# Shaping a nanobody against a metal-sensitive transcriptional regulator

The target is a metal-sensitive transcriptional regulator.

Target sequence: MAPEQEQQGSETMAGKHGYSDDKQKHLNRLRRIEGQIRGLQRMVEDDQYCIDVLTQTSAVNKALRSFALSMLDEHLKHCVAHAVANGGDEADEKVREASDAIARLVRS

Starting nanobody, numbered sequentially rather than by an antibody scheme: EVQLVESGGGLVQPGRSLTLSCAASGFTLDDAYMGWYRQAPGKQRELVAAIRDKISNYADSVKGRFTISRDNAKNSIYLQMNSLRPEDTALYYCAALLFSTDDDYWGQGTQVTVSS

Computed backbone of the complex, before any changes:
Amino acid sequence: MAPEQEQQGSETMAGKHGYSDDKQKHLNRLRRIEGQIRGLQRMVEDDQYCIDVLTQTSAVNKALRSFALSMLDEHLKHCVAHAVANGGDEADEKVREASDAIARLVRS
Amino acid sequence: EVQLVESGGGLVQPGRSLTLSCAASGFTLDDAYMGWYRQAPGKQRELVAAIRDKISNYADSVKGRFTISRDNAKNSIYLQMNSLRPEDTALYYCAALLFSTDDDYWGQGTQVTVSS
Repeated sequence: MAPEQEQQGSETMAGKHGYSDDKQKHLNRLRRIEGQIRGLQRMVEDDQYCIDVLTQTSAVNKALRSFALSMLDEHLKHCVAHAVANGGDEADEKVREASDAIARLVRS
Repeated sequence: EVQLVESGGGLVQPGRSLTLSCAASGFTLDDAYMGWYRQAPGKQRELVAAIRDKISNYADSVKGRFTISRDNAKNSIYLQMNSLRPEDTALYYCAALLFSTDDDYWGQGTQVTVSS
């Protein structure tokens, strides 16, 4: 019998958007990125060659960008589904919000 | 494997219209954020329009004049450019940002020149 309650649930924002399967994918990607950042910390501690550190930094930036694009894709799917189901001013605002987010992520 | 081929550029007079096409191969449009970028001589490349699914976005300088669209059957995107101005003169690039990888893909570009 499990004697204690789940401590990780103290932030009860679970279920707000209902992406349980995609949530785990996002968390797994973030764990990989966290590992990359911890690797950067070790490289700096060990006085590794700065070009190698910059190369790894670039890789982390690309991984973060890819994660952000994936999160936006999930949000766009929800915005489109909501607009189809409900319409009206709220749907138009969701579409405008998504359009602005696209611009922020794809601008070079 | 991934290829983006632009077409439809040319020399046009101010106030006229042009339609650019970009045929994609090696991936489907559902796997990418697609966009049109442009670069005028001596300037940095800038986003003109982007599309993902049914959502699009435009640079302020082209809003109301340009329309991005996609055709999944032809695996292509388009840029309808109306009310063209001399400042729209640039090399126009089709770009694909595949969100399952870190890679961006670019076409070779198609020149648009707006002059009297």

All structures and outcomes here come from computer predictions of the interface, not from measurements.

## CDR2 and the acidic end of CDR3

Problem: The binder's I55 rests against target L76, A98, S99 and I102, and its D104 forms a salt bridge with target R65. Does binding get better or worse with I55N + D104Q?

Solution: Worse, the prediction says, and the variant has no reliable placement on the target. One swap puts a polar amide in a mostly hydrophobic patch and the other removes a charge pair, so either could be responsible.

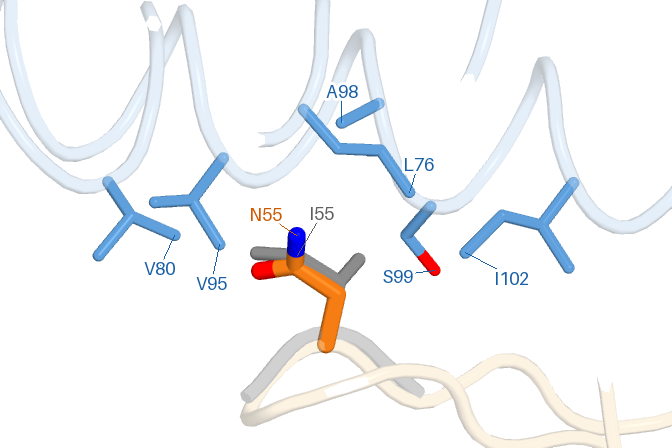
I55N overlaid on the earlier pose near target L76, A98, S99 and I102, with the old side chain gray, the new one orange and target residues blue. In every panel, a dashed line is a polar contact in that particular model; only those that persist from model to model count as bonds in the text.

Problem: The binder's D102 only grazes target K62, A63 and S66. Does the D102G variant retain less affinity than the working design?

Solution: Yes, it is predicted to retain less, and its binding mode is uncertain. Such light contacts don't explain the loss.

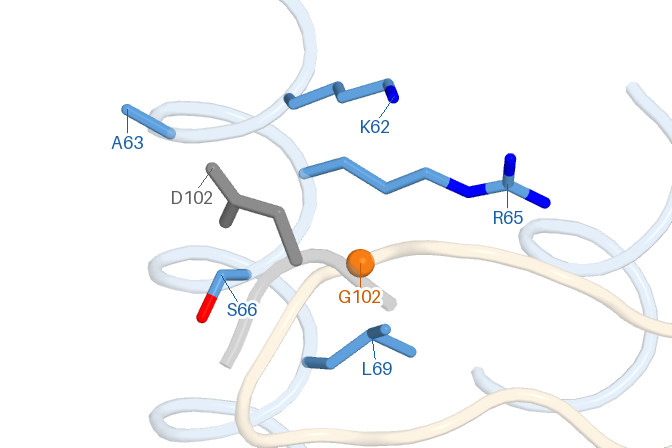
D102G beside target K62, A63, R65 and S66.

## Y33 and the CDR2 loop

Problem: In the binder's CDR1, Y33 hydrogen-bonds to the backbone of target L69 and D73 and lies against L69, L72, I102 and V106. Does binding survive Y33V intact?

Solution: No, predicted binding weakens, and no clear pose emerges. Valine is hydrophobic, but it has no hydroxyl and is probably too short to span this patch.

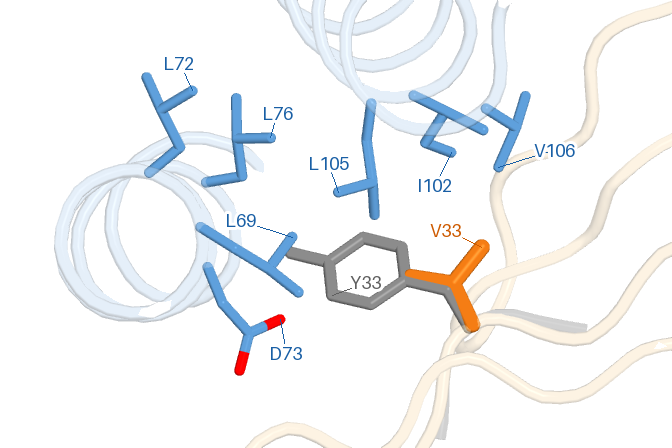
Y33V with target L69, L72, D73, I102 and V106.

Problem: The binder's D53 just brushes target V80. Before D53S goes on the order sheet, does it hurt binding?

Solution: No, it is actually predicted to help, and D53S joins the working design. The serine makes no lasting target contact, but the binder's F99 gains packing against target S66 and S70. Removing a charge beside a hydrophobic residue may let the nanobody settle more comfortably.

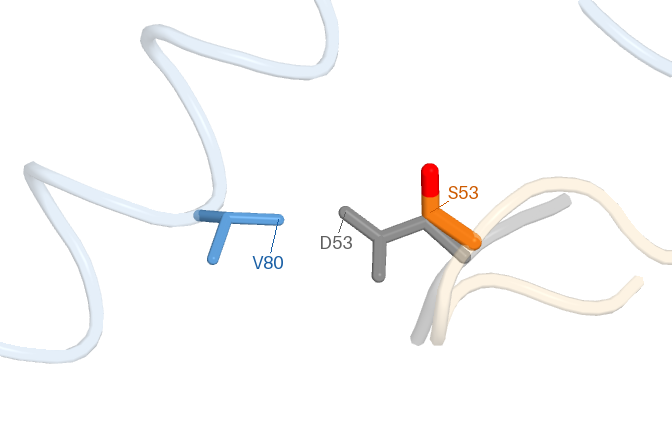
D53S near target V80.

Problem: The binder's Y33 keeps its backbone hydrogen bonds and hydrophobic partners, which now include target L76. Would Y33Q hurt how this binder sticks?

Solution: Yes, it's predicted to hurt badly, leaving no trustworthy pose. Glutamine can form hydrogen bonds, but its flexible polar chain is likely a poor substitute for a flat ring among leucines.

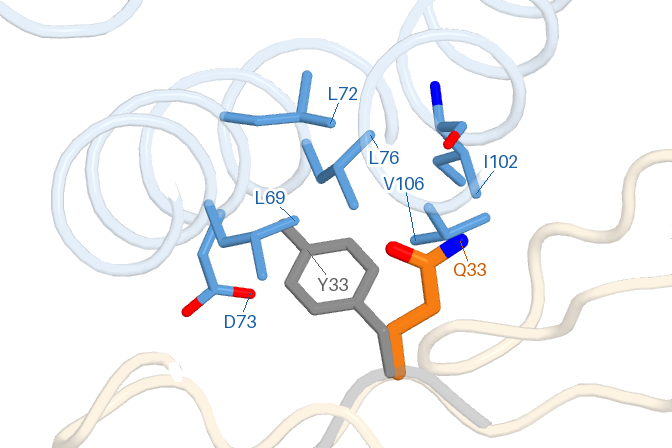
Y33Q overlaid on the earlier pose among target L69, L72, D73 and L76.

Problem: The binder's R52 forms a salt bridge with target D73 and leans on target L76. Is binding better or worse with R52L?

Solution: Worse, most likely, and the modelled complex is uncertain. Leucine might stand in for the hydrophobic part of arginine, but it cannot pair with an aspartate.

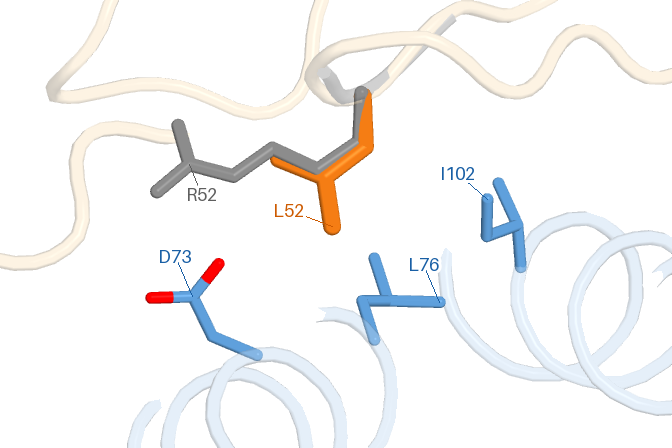
R52L overlaid on the earlier pose beside target D73, L76 and I102.

Problem: Y33W puts a larger ring where the binder's tyrosine meets target L69, L72, L76, I102 and V106 and bonds to the target's backbone. Does this variant retain less affinity than the working design?

Solution: Yes, far less is expected, and the nanobody finds no convincing position. Being aromatic seems insufficient. Alongside the valine and glutamine results, this suggests the site needs tyrosine's particular shape and hydroxyl.

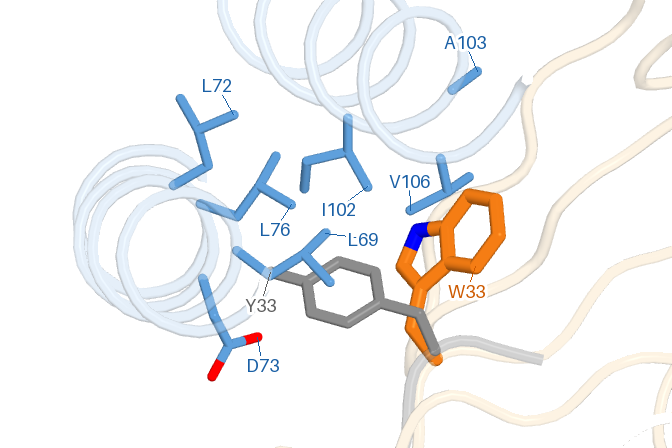
Y33W with target L69, L72, L76, I102 and V106.

Problem: The binder's R52 pairs with target D73, its I55 touches target A98, S99 and I102, and both contact target L76. Does binding survive R52L + I55N intact?

Solution: No, computed binding weakens sharply, with no dependable structure to inspect. The drop exceeds that for R52L alone, suggesting that a polar residue at binder position 55 adds its own cost.

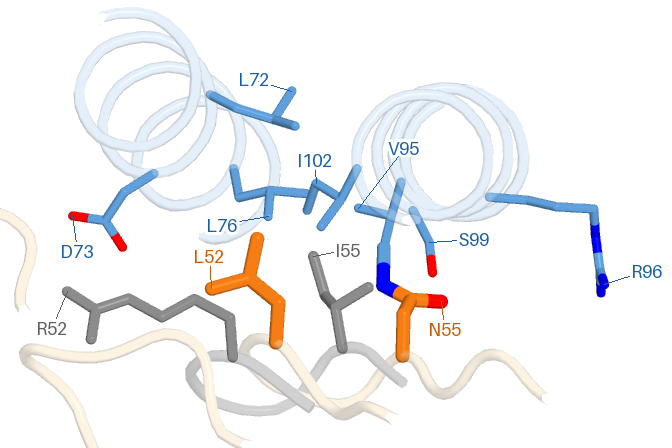
R52L + I55N near target D73, L76, S99 and I102.

## Where CDR2 and CDR3 meet the helices

Problem: The binder's N57 hydrogen-bonds to target S99 and touches A103. Its F99 lies against target S66, L69, S70 and D73, with backbone hydrogen bonds to R29 and S66. Before we order N57A + F99M, does it hurt binding?

Solution: No, it helps in the prediction, and both swaps are carried forward. The binder's A57 gives up the hydrogen bonds but nestles against target S99, I102 and A103. Its M99 keeps the phenylalanine's contacts except the packing against target S66, and its D103 gains a salt bridge with target K62. A smaller residue and a more flexible one may allow a closer fit, though neither can be credited alone.

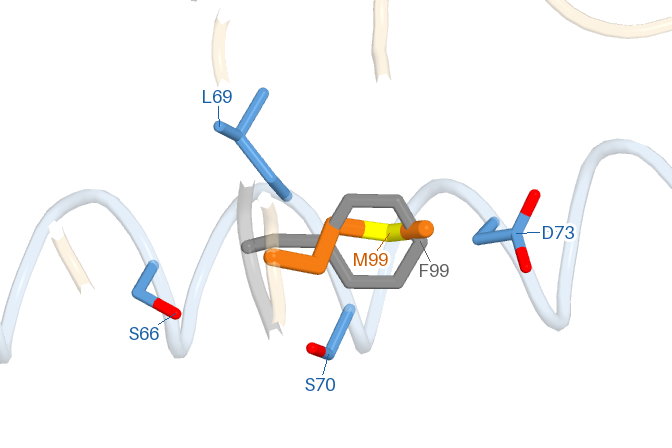
F99M against target S66, L69, S70 and D73.

Problem: The binder's R52 and D103 form salt bridges with target D73 and K62, respectively. Would R52L + D103N hurt how the nanobody sticks?

Solution: Yes, a large loss is predicted, and the pose becomes unreliable. Neither new side chain can form a salt bridge, which is the likely cause. R52L is already unfavorable alone, so the share due to D103N is unclear.

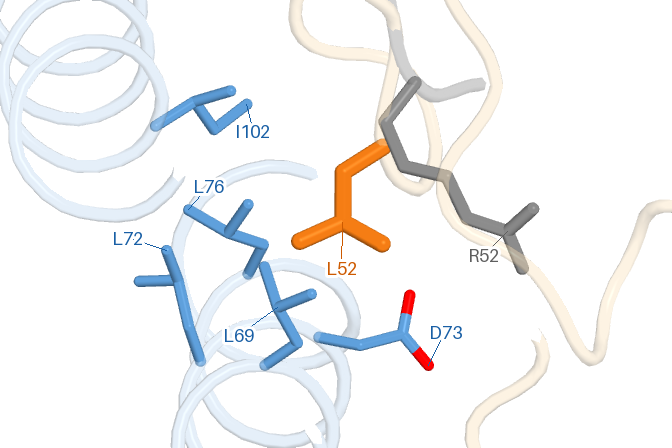
R52L with target L72, D73 and L76.

Problem: The binder's A57 sits against target S99, I102 and A103. Does binding get better or worse with A57L?

Solution: Much worse, by the prediction, with no well-defined complex. The space beside this helix accommodates alanine or asparagine, but leucine's bulkier branched end may push the two surfaces apart.

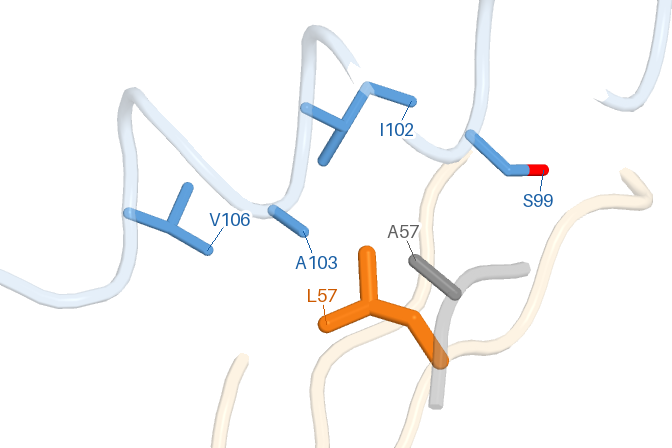
A57L facing target S99, I102, A103 and V106.

Problem: The binder's Y33 spans target L69, L72, L76, I102 and V106 and bonds to the target's backbone. Its M99 touches target L69, S70 and D73, with backbone bonds to R29 and S66. Does Y33L + M99R retain less affinity than the working design?

Solution: Yes, modelled affinity is far lower. The leucine reaches only target L69 and V106 and makes no hydrogen bonds. The arginine keeps the backbone bond to target S66 and gains a salt bridge with D73, but loses methionine's packing. Binder L47 and D102 also lose their hold on target A103 and A63, respectively. The new charge pair apparently cannot repay so much lost contact.

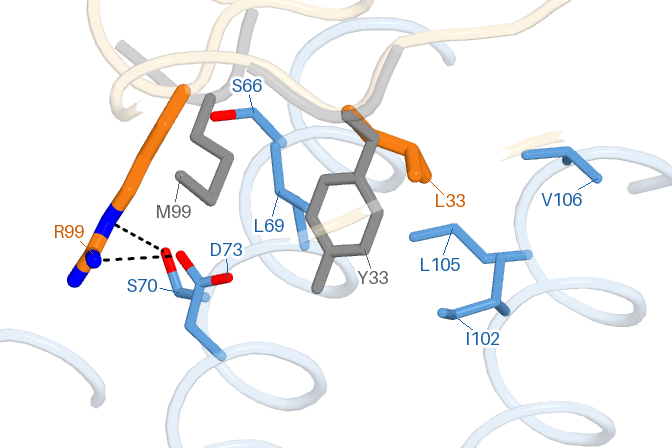
Y33L + M99R with target S66, L69, D73 and V106.

## Around positions 97 and 55

Problem: The binder's L97 contacts target R65, L69 and V106, while its D104 lies against that same arginine in a salt bridge. Does binding come through L97W + D104S intact?

Solution: No, it is expected to weaken. The tryptophan touches only target V106, and the serine has no stable partner. Binder M99 loses its backbone bond to target R29, and binder D102 its packing against target A63. Letting go of target R65 is a plausible cause, and both swaps take part in that.

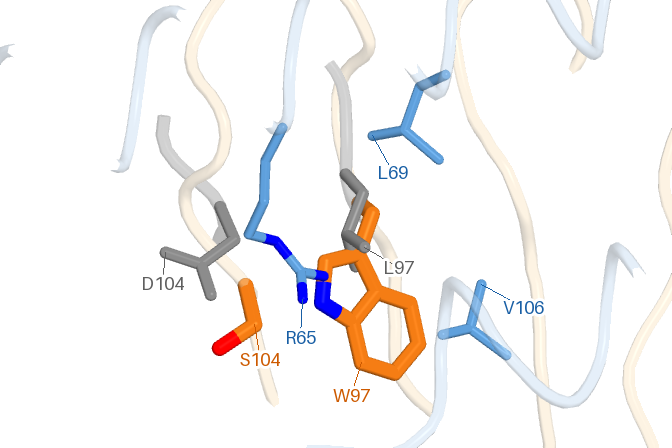
L97W + D104S near target R65, L69 and V106.

Problem: The binder's R52 still meets target D73 and L76, and its I55 now sits among target V80, V95, A98, S99 and I102. Before R52Y + I55N goes on order, does it hurt binding?

Solution: Yes, predicted binding suffers greatly, and no credible pose remains. Tyrosine lacks arginine's positive charge and asparagine lacks isoleucine's hydrophobic surface, so CDR2 probably loses both kinds of grip.

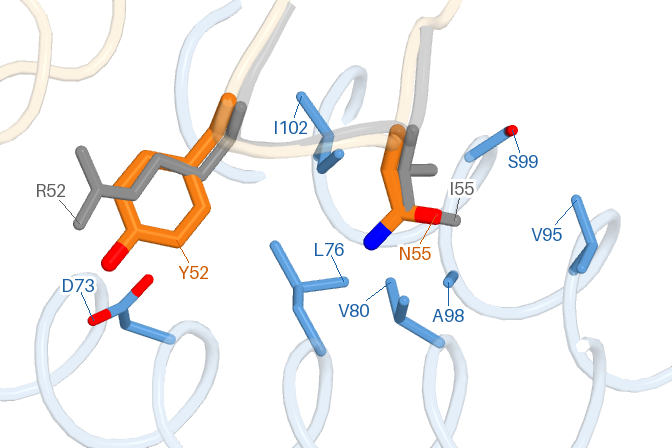
R52Y + I55N overlaid on the earlier pose near target D73, L76, V80 and I102.

Problem: L97F changes only the binder leucine that touches target R65, L69 and V106. Would it hurt how this binder sticks?

Solution: No, the prediction shows no real effect, and the working design keeps leucine. Phenylalanine holds target R65 and V106 but not L69. Binder Y33 loses contact with target V106, and binder D103 its bridge to target K62. The contacts don't explain why these losses cost so little.

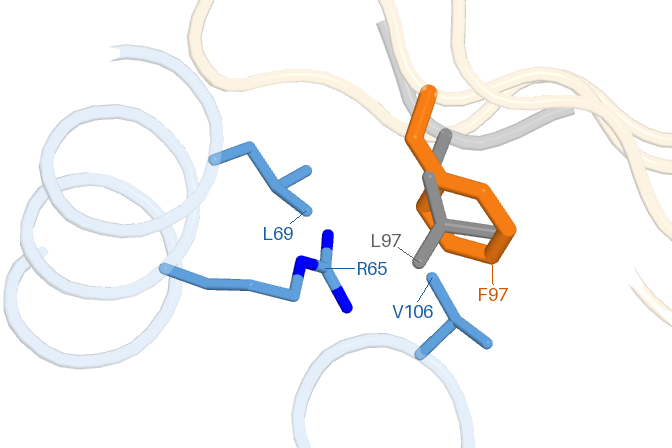
L97F beside target R65, L69 and V106.

Problem: The binder's I55 covers the patch formed by target V80, V95, A98, S99 and I102. Is binding better or worse with I55N on its own?

Solution: Far worse, the modelling indicates, and the nanobody cannot be placed with confidence. This variant shows that the swap is costly without a partner. Burying an amide here likely strips away its water while offering few hydrogen bonds in return.

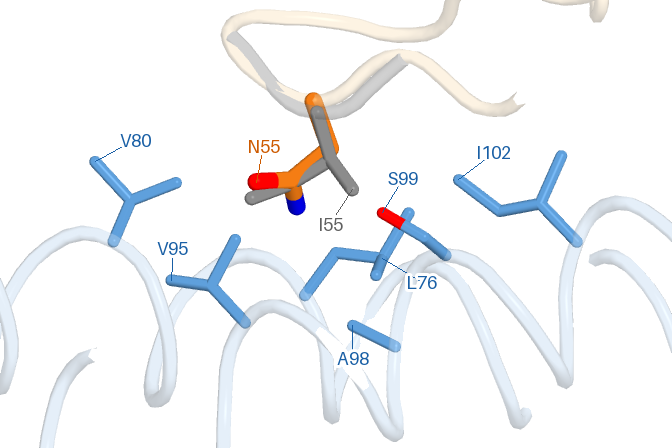
I55N overlaid on the earlier pose among target V80, V95, A98, S99 and I102.

## The middle of CDR3

Problem: The binder's D102 now presses against target K62 and A63. Does the D102W variant retain less affinity than the working design?

Solution: Yes, it is predicted to retain far less, and its pose is unresolved. The loop runs close to the target helix here, so there is probably no room for tryptophan's double ring.

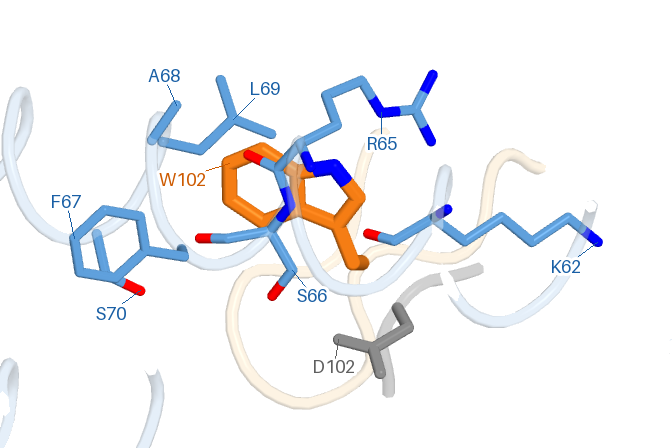
D102W overlaid on the earlier pose beside target K62, R65, S66 and L69.

Problem: D102G removes the binder side chain that touches target K62 and A63, this time in a design carrying D53S + N57A + F99M. Does binding survive intact?

Solution: Yes, and it is predicted to improve, so D102G enters the working design. The glycine only skims target K62, R65 and S66. Binder S100 gains a backbone hydrogen bond to target S66 and binder L47 reaches target R107, while binder M99 loses its bond to target R29.

The same swap is unfavorable in the starting design, so its effect depends on the rest of the binder. Perhaps glycine's flexibility pays off only once nearby contacts hold the loop in place.

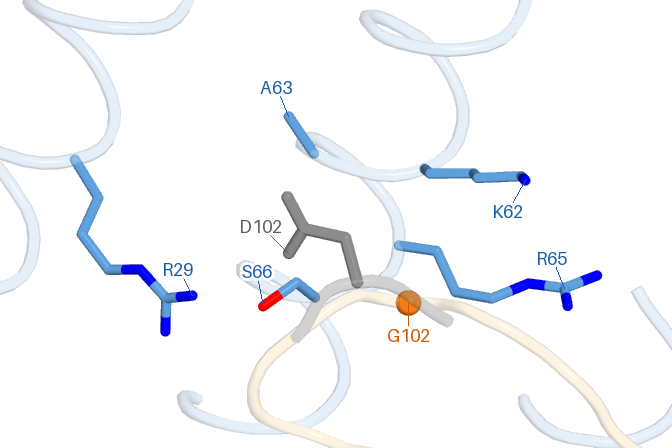
D102G with target R29, K62, R65 and S66.

Problem: The binder's M99 lies against target L69 and D73, and its backbone bonds to target S66. Before we put M99Y on the order sheet, does it hurt binding?

Solution: Yes, binding is expected to suffer badly. Tyrosine keeps the backbone bond and the contact with target L69, but touches S70 instead of D73. That modest change doesn't explain so large a drop. Since earlier designs accommodate phenylalanine here, the extra hydroxyl may be a poor fit.

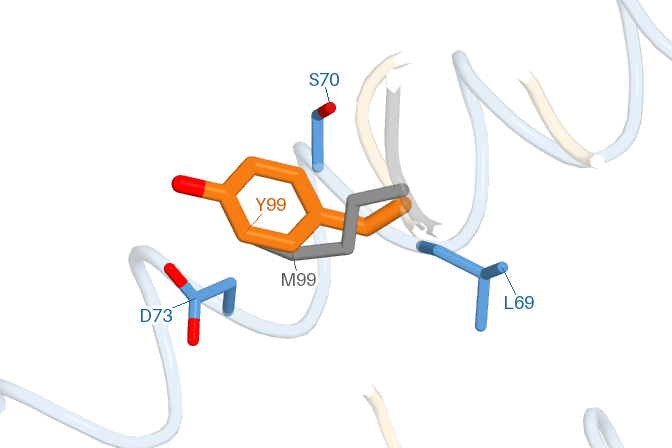
M99Y against target L69, S70 and D73.

## The whole interface

The best design carries D53S + N57A + F99M + D102G. It is predicted to bind far better than the starting nanobody, with a confidently modelled interface.

Final sequence: EVQLVESGGGLVQPGRSLTLSCAASGFTLDDAYMGWYRQAPGKQRELVAAIRSKISAYADSVKGRFTISRDNAKNSIYLQMNSLRPEDTALYYCAALLMSTGDDYWGQGTQVTVSS

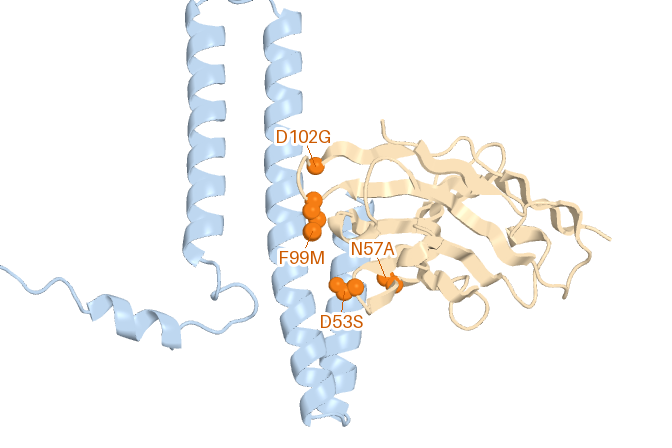
The final complex, with the target pale blue, the binder pale orange and the side chains that differ from the start as orange spheres.

The predictions favor a binder that covers the hydrophobic face of the target's helices and pairs with the nearby charges. Binder position 33 wants tyrosine, whose ring spans target L69, L72, L76, I102 and V106 while its hydroxyl can reach the backbone. Position 55 wants a hydrophobic side chain such as isoleucine, and position 97 accepts leucine or phenylalanine. Framework residues Y37 and L47 add contacts around target V106.

The favored salt bridges join binder R52, D103 and D104 to target D73, K62 and R65, respectively. The evidence is clearest for the arginine, because the two aspartates change only alongside other swaps.

Elsewhere, the predictions favor small binder residues: serine at 53, alanine at 57 (introduced together with methionine at 99) and, with those in place, glycine at 102. They argue against replacing the binder's Y33, removing the charge at 52, putting a polar amide at 55, adding bulk at 57 or 102, and using tyrosine at 99.